A tryptophan, one of two side by side in a helix, is the landmark of this site on the Pathogenicity locus protein. The binder was a 126-residue nanobody, numbered here sequentially along its chain rather than by an antibody scheme.

Target: MKRKIELKDLYSVGEATLRDFALLGIKTVSQLKKKNARSLYVKLSKIIGQKLDPCVEDVFSAAIAQARNPALPKEQRNWWYWSKIRKLRKF

Starting nanobody: QVQLVESGGGLVQAGGSLRLSCAVSGRTLGRYAVGWFRQAPGKEREFVATIRWSDGKTLYADSVKGRFTISRDTAKNMVFLQMNSLKIEDTALYYCAVTFGDNLDALVPEEAYQYWGQGTQVTVSS

All structures and effects on binding were computed, and none was measured. Each mutant was built on the running best and compared with it, and its replacements were kept only if the modelled interaction improved.

At the start, the nanobody's CDR3 loop made most of the contacts. Its Val108, Pro109 and Ala112 rested on the target's Trp80, and its Phe100 lay against Asp53 and Cys55. In CDR1, Arg31 formed a salt bridge with the target's Asp20.

## Positions 101 and 114

G101D+Q114R weakened the modelled interaction. The nanobody's Gly101 had only grazed the target's Cys55, Val59 and Trp79, while Gln114 had packed against Cys55. Both positions became charged, but the mutant could not be placed reliably, so its contacts offered no explanation.

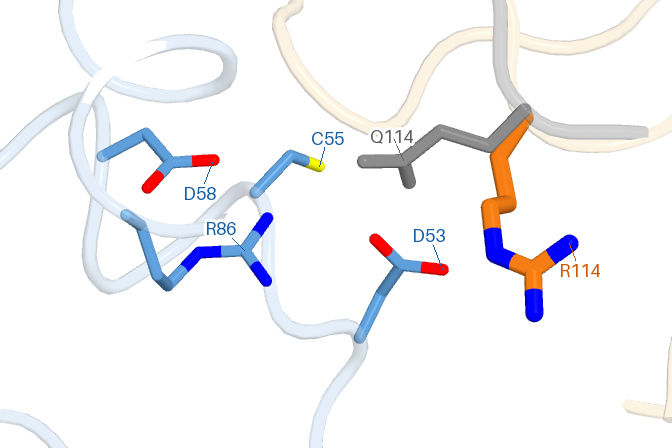
Q114R (old side chain gray, new orange) near the target's Asp53 and Cys55 (blue), with the mutant laid onto the earlier pose. Each close-up shows one of several predicted models, with close polar atoms joined by dashes; the text counts only contacts that most of the models share.

## Positions 31, 102 and 112

With R31G+D102S+A112P, the modelled interaction got weaker and the binding geometry became uncertain. Glycine could not keep the salt bridge to the target's Asp20. Serine displaced an aspartate that had hydrogen-bonded to the target's Gly14 and Thr17, and proline constrained the backbone beside Trp79 and Trp80. Any of these might have contributed.

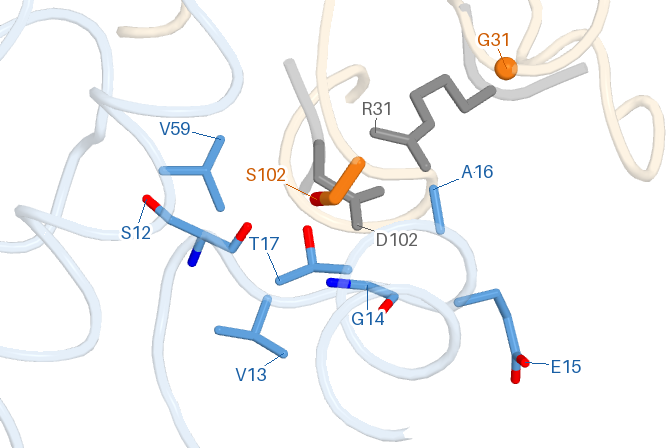
D102S and R31G, overlaid on the earlier pose, with the target's Gly14, Ala16 and Thr17.

## Positions 100 and 109

F100K+P109L made the modelled interaction much weaker, leaving no dependable pose. Lysine put a charge where an aromatic ring had covered the target's Asp53 and Cys55. Leucine removed the rigid proline ring that had rested on Trp80, perhaps loosening the loop too.

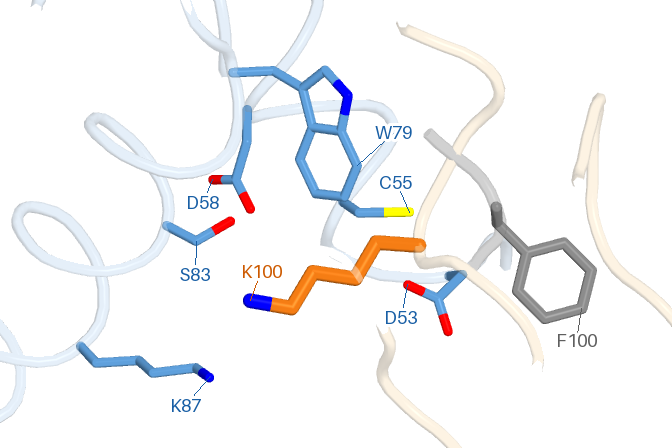
F100K, superposed on the earlier pose, near the target's Asp53, Cys55 and Trp79.

## Positions 100 and 102

The modelled interaction weakened with F100I+D102K. Isoleucine kept position 100 hydrophobic but changed its shape. Lysine reversed the charge at 102 and could not accept hydrogen bonds as aspartate had near the target's Gly14 and Thr17. The new contacts were unresolved.

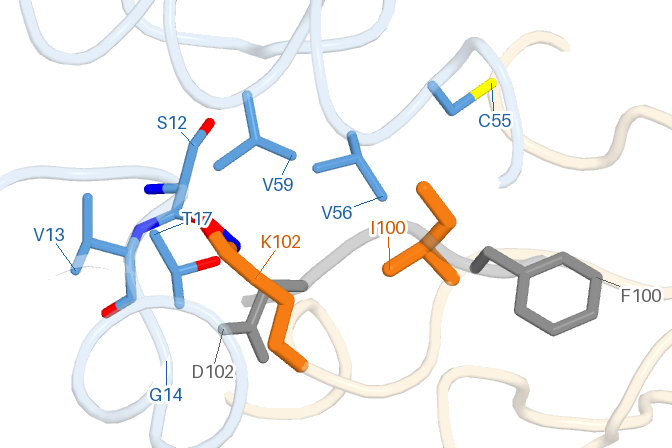
D102K and F100I with the target's Gly14, Thr17, Cys55 and Val56.

## Positions 31, 109 and 114

R31K+P109V+Q114L gave a far weaker modelled interaction and no trustworthy placement. Lysine retained the charge facing the target's Asp20, but lacked arginine's flat, forked hydrogen-bonding group. The side chains that had packed on the target's Trp80 and Cys55 changed as well, so lysine could not be singled out.

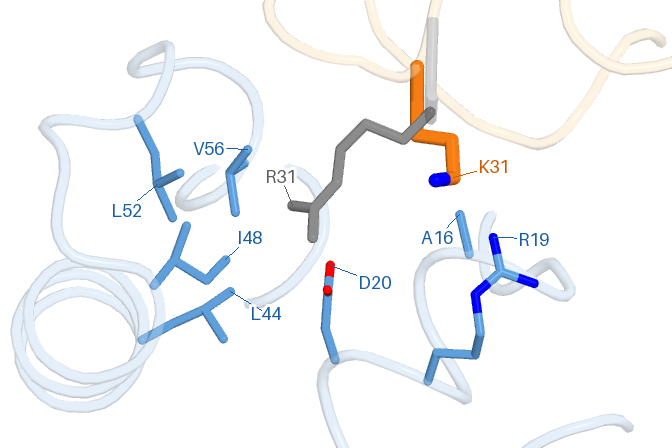
R31K near the target's Arg19 and Asp20.

## Positions 99, 102 and 109

After T99S+D102N+P109S, the modelled interaction was much weaker and the pose unsettled. The nanobody's Thr99 had hardly met the target's Trp79. The other replacements altered closer contacts, neutralizing the aspartate beside Gly14 and Thr17 and leaving a small polar side chain in place of the proline on Trp80.

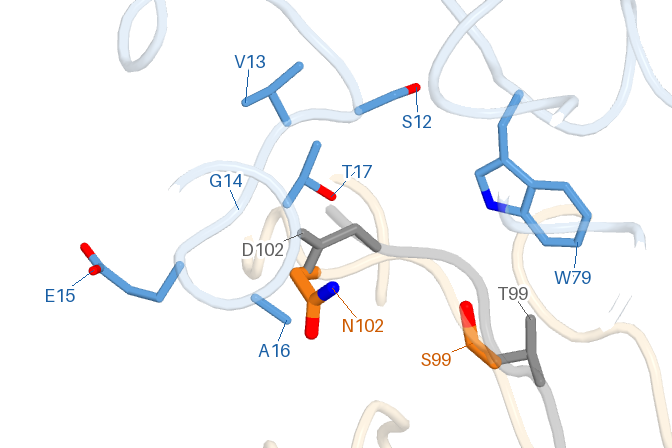
D102N and T99S with the target's Gly14, Thr17 and Trp79.

## Positions 101, 102 and 107

G101L+D102S+L107G sharply weakened the modelled interaction, with no reliable pose to inspect. The nanobody's Gly101 and Leu107 had touched the target only lightly, and Asp102 had hydrogen-bonded to it. Adding bulk at 101 and stripping it from 107 may have disturbed the shape of CDR3.

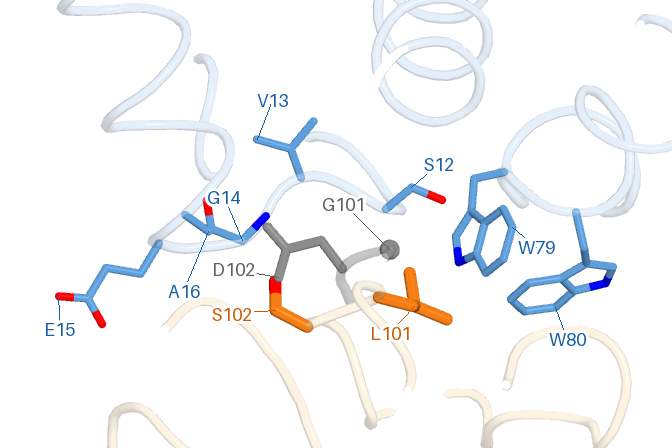
D102S and G101L with the target's Gly14, Ala16 and Trp79.

## Positions 31, 100 and 108

A much weaker modelled interaction followed R31T+F100L+V108A. Threonine could not form the salt bridge to the target's Asp20, while leucine and alanine offered less surface to Cys55 and Trp80, respectively. These losses were plausible causes, though the geometry was too uncertain to confirm them.

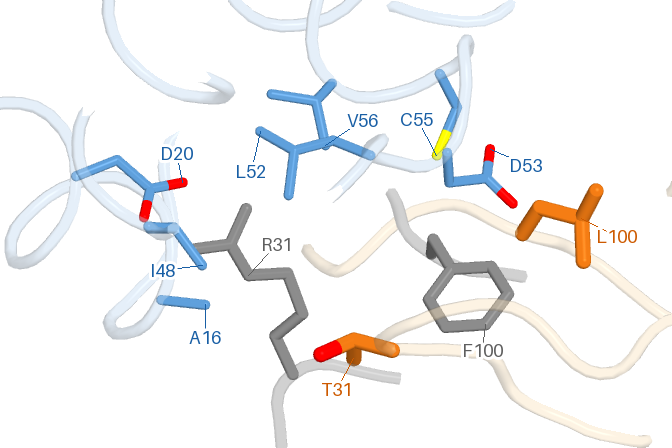
F100L and R31T with the target's Asp20, Asp53 and Cys55.

## Positions 29, 100 and 103

L29V+F100L+N103H left the modelled interaction weaker and the placement doubtful. The nanobody's Leu29 had just brushed the target's Leu52, and Asn103 had packed against Ser12. Histidine brought a bulkier ring to that loop, while leucine again replaced the ring over Cys55.

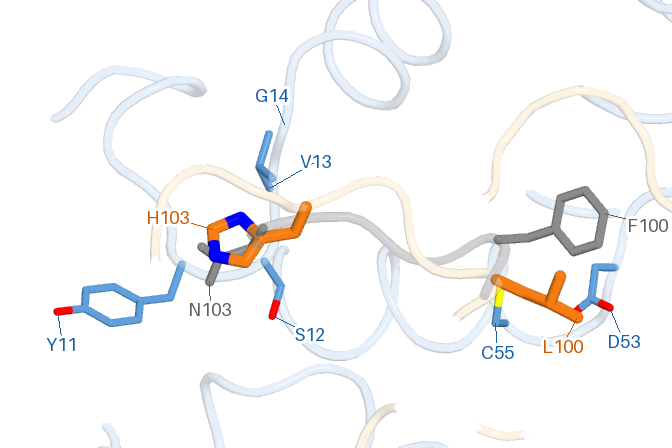
N103H and F100L with the target's Ser12, Asp53 and Cys55.

## Positions 31, 102 and 107

For R31Q+D102A+L107R, the modelled interaction got far weaker, and no convincing pose emerged. Glutamine lacked the charge to pair with the target's Asp20, and alanine had no side-chain group to bond with Gly14 or Thr17. Arginine added a charge at the fringe of Trp80.

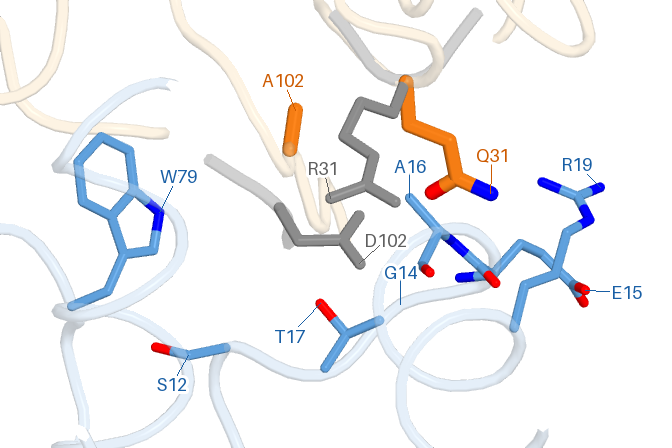
D102A and R31Q, laid onto the earlier pose, with the target's Gly14, Thr17 and Arg19.

## Positions 101, 102 and 107

G101A+D102H+L107Y also greatly weakened the modelled interaction. Every side chain grew, including the one tucked against the target's Gly14 and Ala16. Crowding was possible, but no firm pose was available to show it. The starting nanobody remained the running best.

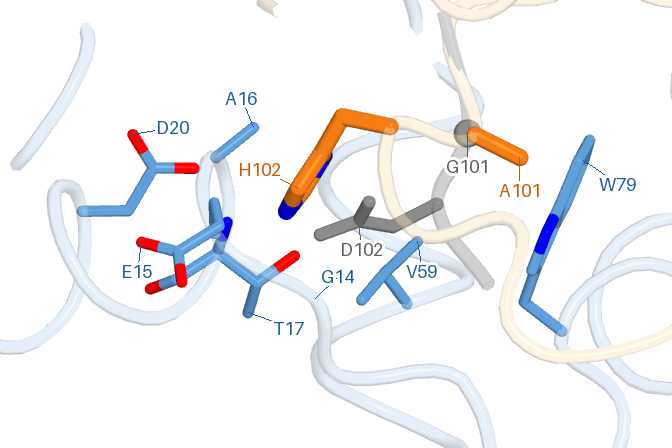
D102H and G101A, overlaid on the earlier pose, with the target's Gly14, Ala16 and Trp79.

## Positions 101, 102 and 114

G101D+D102S+Q114R strengthened the modelled interaction and became the running best. The pose shifted. The nanobody's Asp101 hydrogen-bonded to the backbone of the target's Ala16, while Ser102 gave up the old aspartate's bonds and touched only lightly. Arg114, whose predecessor had packed on Cys55, formed a salt bridge with the target's Asp53. The nanobody's Tyr32 also bonded to Asp53, and Arg31 and Phe100 gained packing on Val56, although Asn103 left Ser12.

This mutant differed from the first only by D102S, so serine made the difference in that setting, although it had appeared in weaker mutants too. Ala16 lies at the start of a helix, where free backbone NH groups welcome a carboxylate. A reasonable inference is that this spot suited one aspartate, while neighbors at 101 and 102 repelled each other.

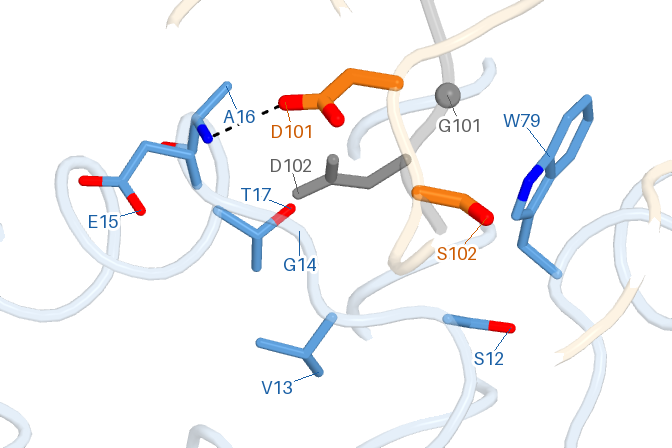
D102S and G101D with the target's Gly14, Glu15, Ala16 and Thr17.

## Positions 103, 106 and 109

N103K+A106P+P109Q made the modelled interaction weaker. At 103, a hydrogen bond to the target's backbone moved from Leu10 to Lys8. Pro106 packed on Tyr11 and Trp80, where alanine had made little contact, and Gln109 still reached Trp80. The nanobody's Val108 lost that ring, but Glu111 gained it, and Tyr115 bonded to the target's Asp53. These contacts did not explain the decline.

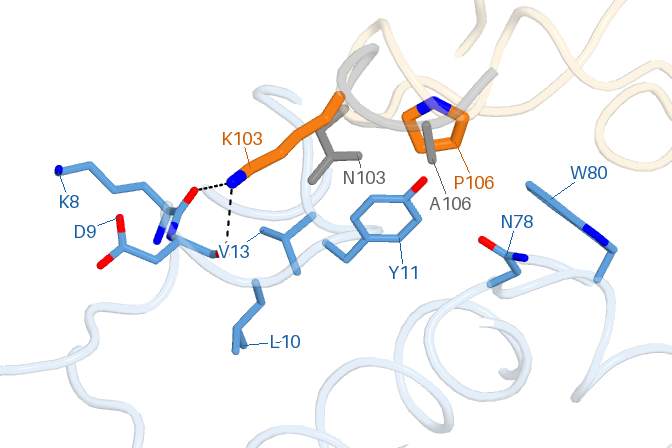
N103K and A106P with the target's Lys8, Tyr11 and Trp80.

## Positions 31, 100 and 107

With R31K+F100Y+L107V, the modelled interaction became far weaker and the pose unreliable. The nanobody's Phe100 had been nestled among the target's Asp53, Cys55, Val56, Val59 and Trp79, a largely nonpolar patch that may have had no place for a hydroxyl. Lysine also replaced the arginine on Asp20 and Val56, and valine shortened a side chain bordering Trp80.

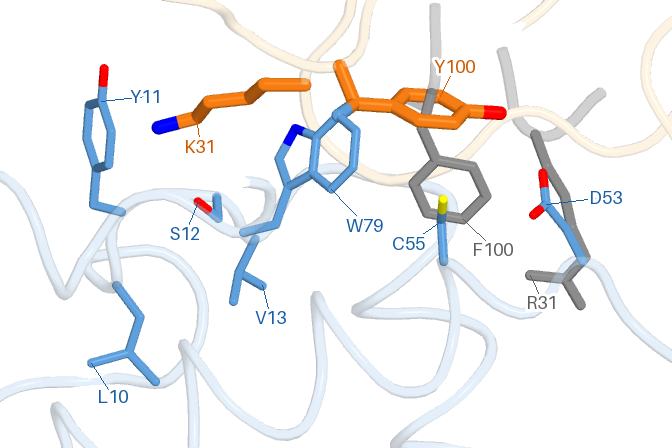
F100Y and R31K with the target's Asp53, Cys55 and Trp79.

## Positions 30, 100 and 104

G30F+F100M+L104K gave a stronger modelled interaction, making it the running best. Phe30 packed on the target's Glu15, Ala16 and Arg19, where glycine had offered almost nothing. Flexible, nonpolar Met100 kept the ring's contacts except Val59. Lys104 bonded to the backbone of the target's Asp9 and packed on Tyr11, whereas leucine had made no steady contact.

The nanobody's Asp101 also gained a backbone hydrogen bond to Trp79, and its Asp55 no longer lay near the target's like-charged Glu15. Credit could not be divided among the replacements.

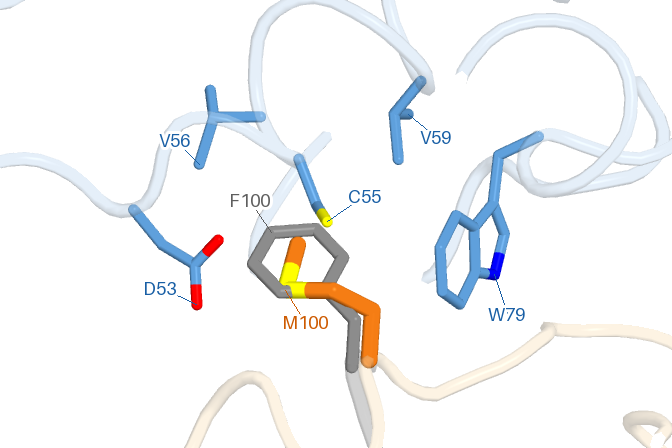
F100M with the target's Asp53, Cys55, Val56, Val59 and Trp79.

## Positions 104 and 108

The modelled interaction got stronger with K104L+V108T, and both were kept. Restoring leucine gave up the contacts with the target's Asp9 and Tyr11, and threonine lost valine's packing on Trp80. Some CDR1 packing also disappeared, and the nanobody's Asp55 returned to the vicinity of Glu15.

However, the nanobody's Asp101 now packed on the target's Gly14 and bonded to the backbone of Glu15. The benefit may have come indirectly from this better seating, since the replaced residues' own contacts did not account for it.

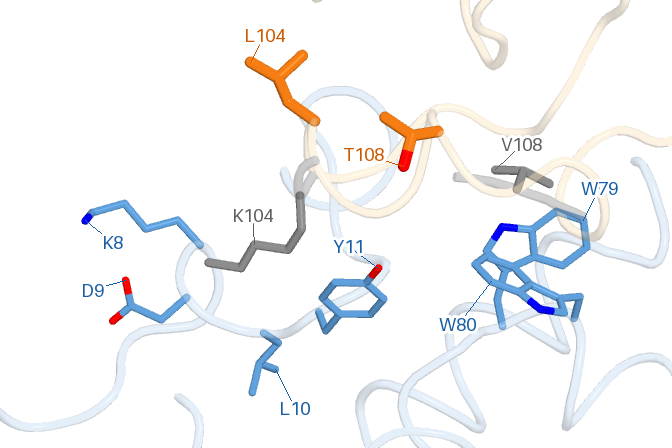
K104L and V108T with the target's Asp9, Tyr11 and Trp80.

## What the target wants

That mutant was the overall best, carrying G30F+F100M+G101D+D102S+V108T+Q114R. Its modelled interaction was far stronger than the starting nanobody's, and its interface was predicted with confidence.

Final nanobody: QVQLVESGGGLVQAGGSLRLSCAVSGRTLFRYAVGWFRQAPGKEREFVATIRWSDGKTLYADSVKGRFTISRDTAKNMVFLQMNSLKIEDTALYYCAVTMDSNLDALTPEEAYRYWGQGTQVTVSS

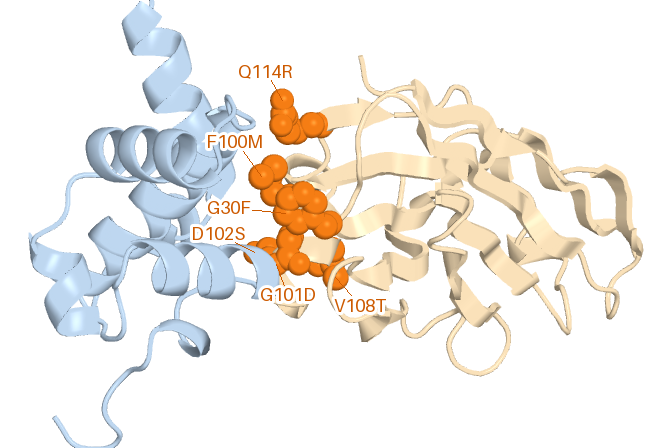
The final complex, with the target pale blue, the nanobody pale orange and side chains that differ from the start as orange spheres.

The predictions favored positive and hydrogen-bonding partners for the target's aspartates: the nanobody's Arg31 for Asp20, and Arg27, Tyr32 and Arg114 for Asp53. They favored a single carboxylate, Asp101, against the target's backbone at Glu15 and Ala16, followed by small polar Ser102 and Asn103 along Ser12.

Nonpolar packing completed the predicted interface. Methionine at 100 fitted the target's Cys55, Val56 and Trp79, as phenylalanine had earlier, while compact Ala106, Pro109 and Ala112 joined Glu111 around Trp80. Direct contact from 104 and 108 appeared dispensable.

The predictions argued against adjacent aspartates at 101 and 102, and against lysine, isoleucine, leucine or tyrosine at 100. Every mutant that replaced Arg31, Leu107 or Pro109 also had a weaker modelled interaction. Those replacements always came with others, so they are grounds for caution rather than firm rules.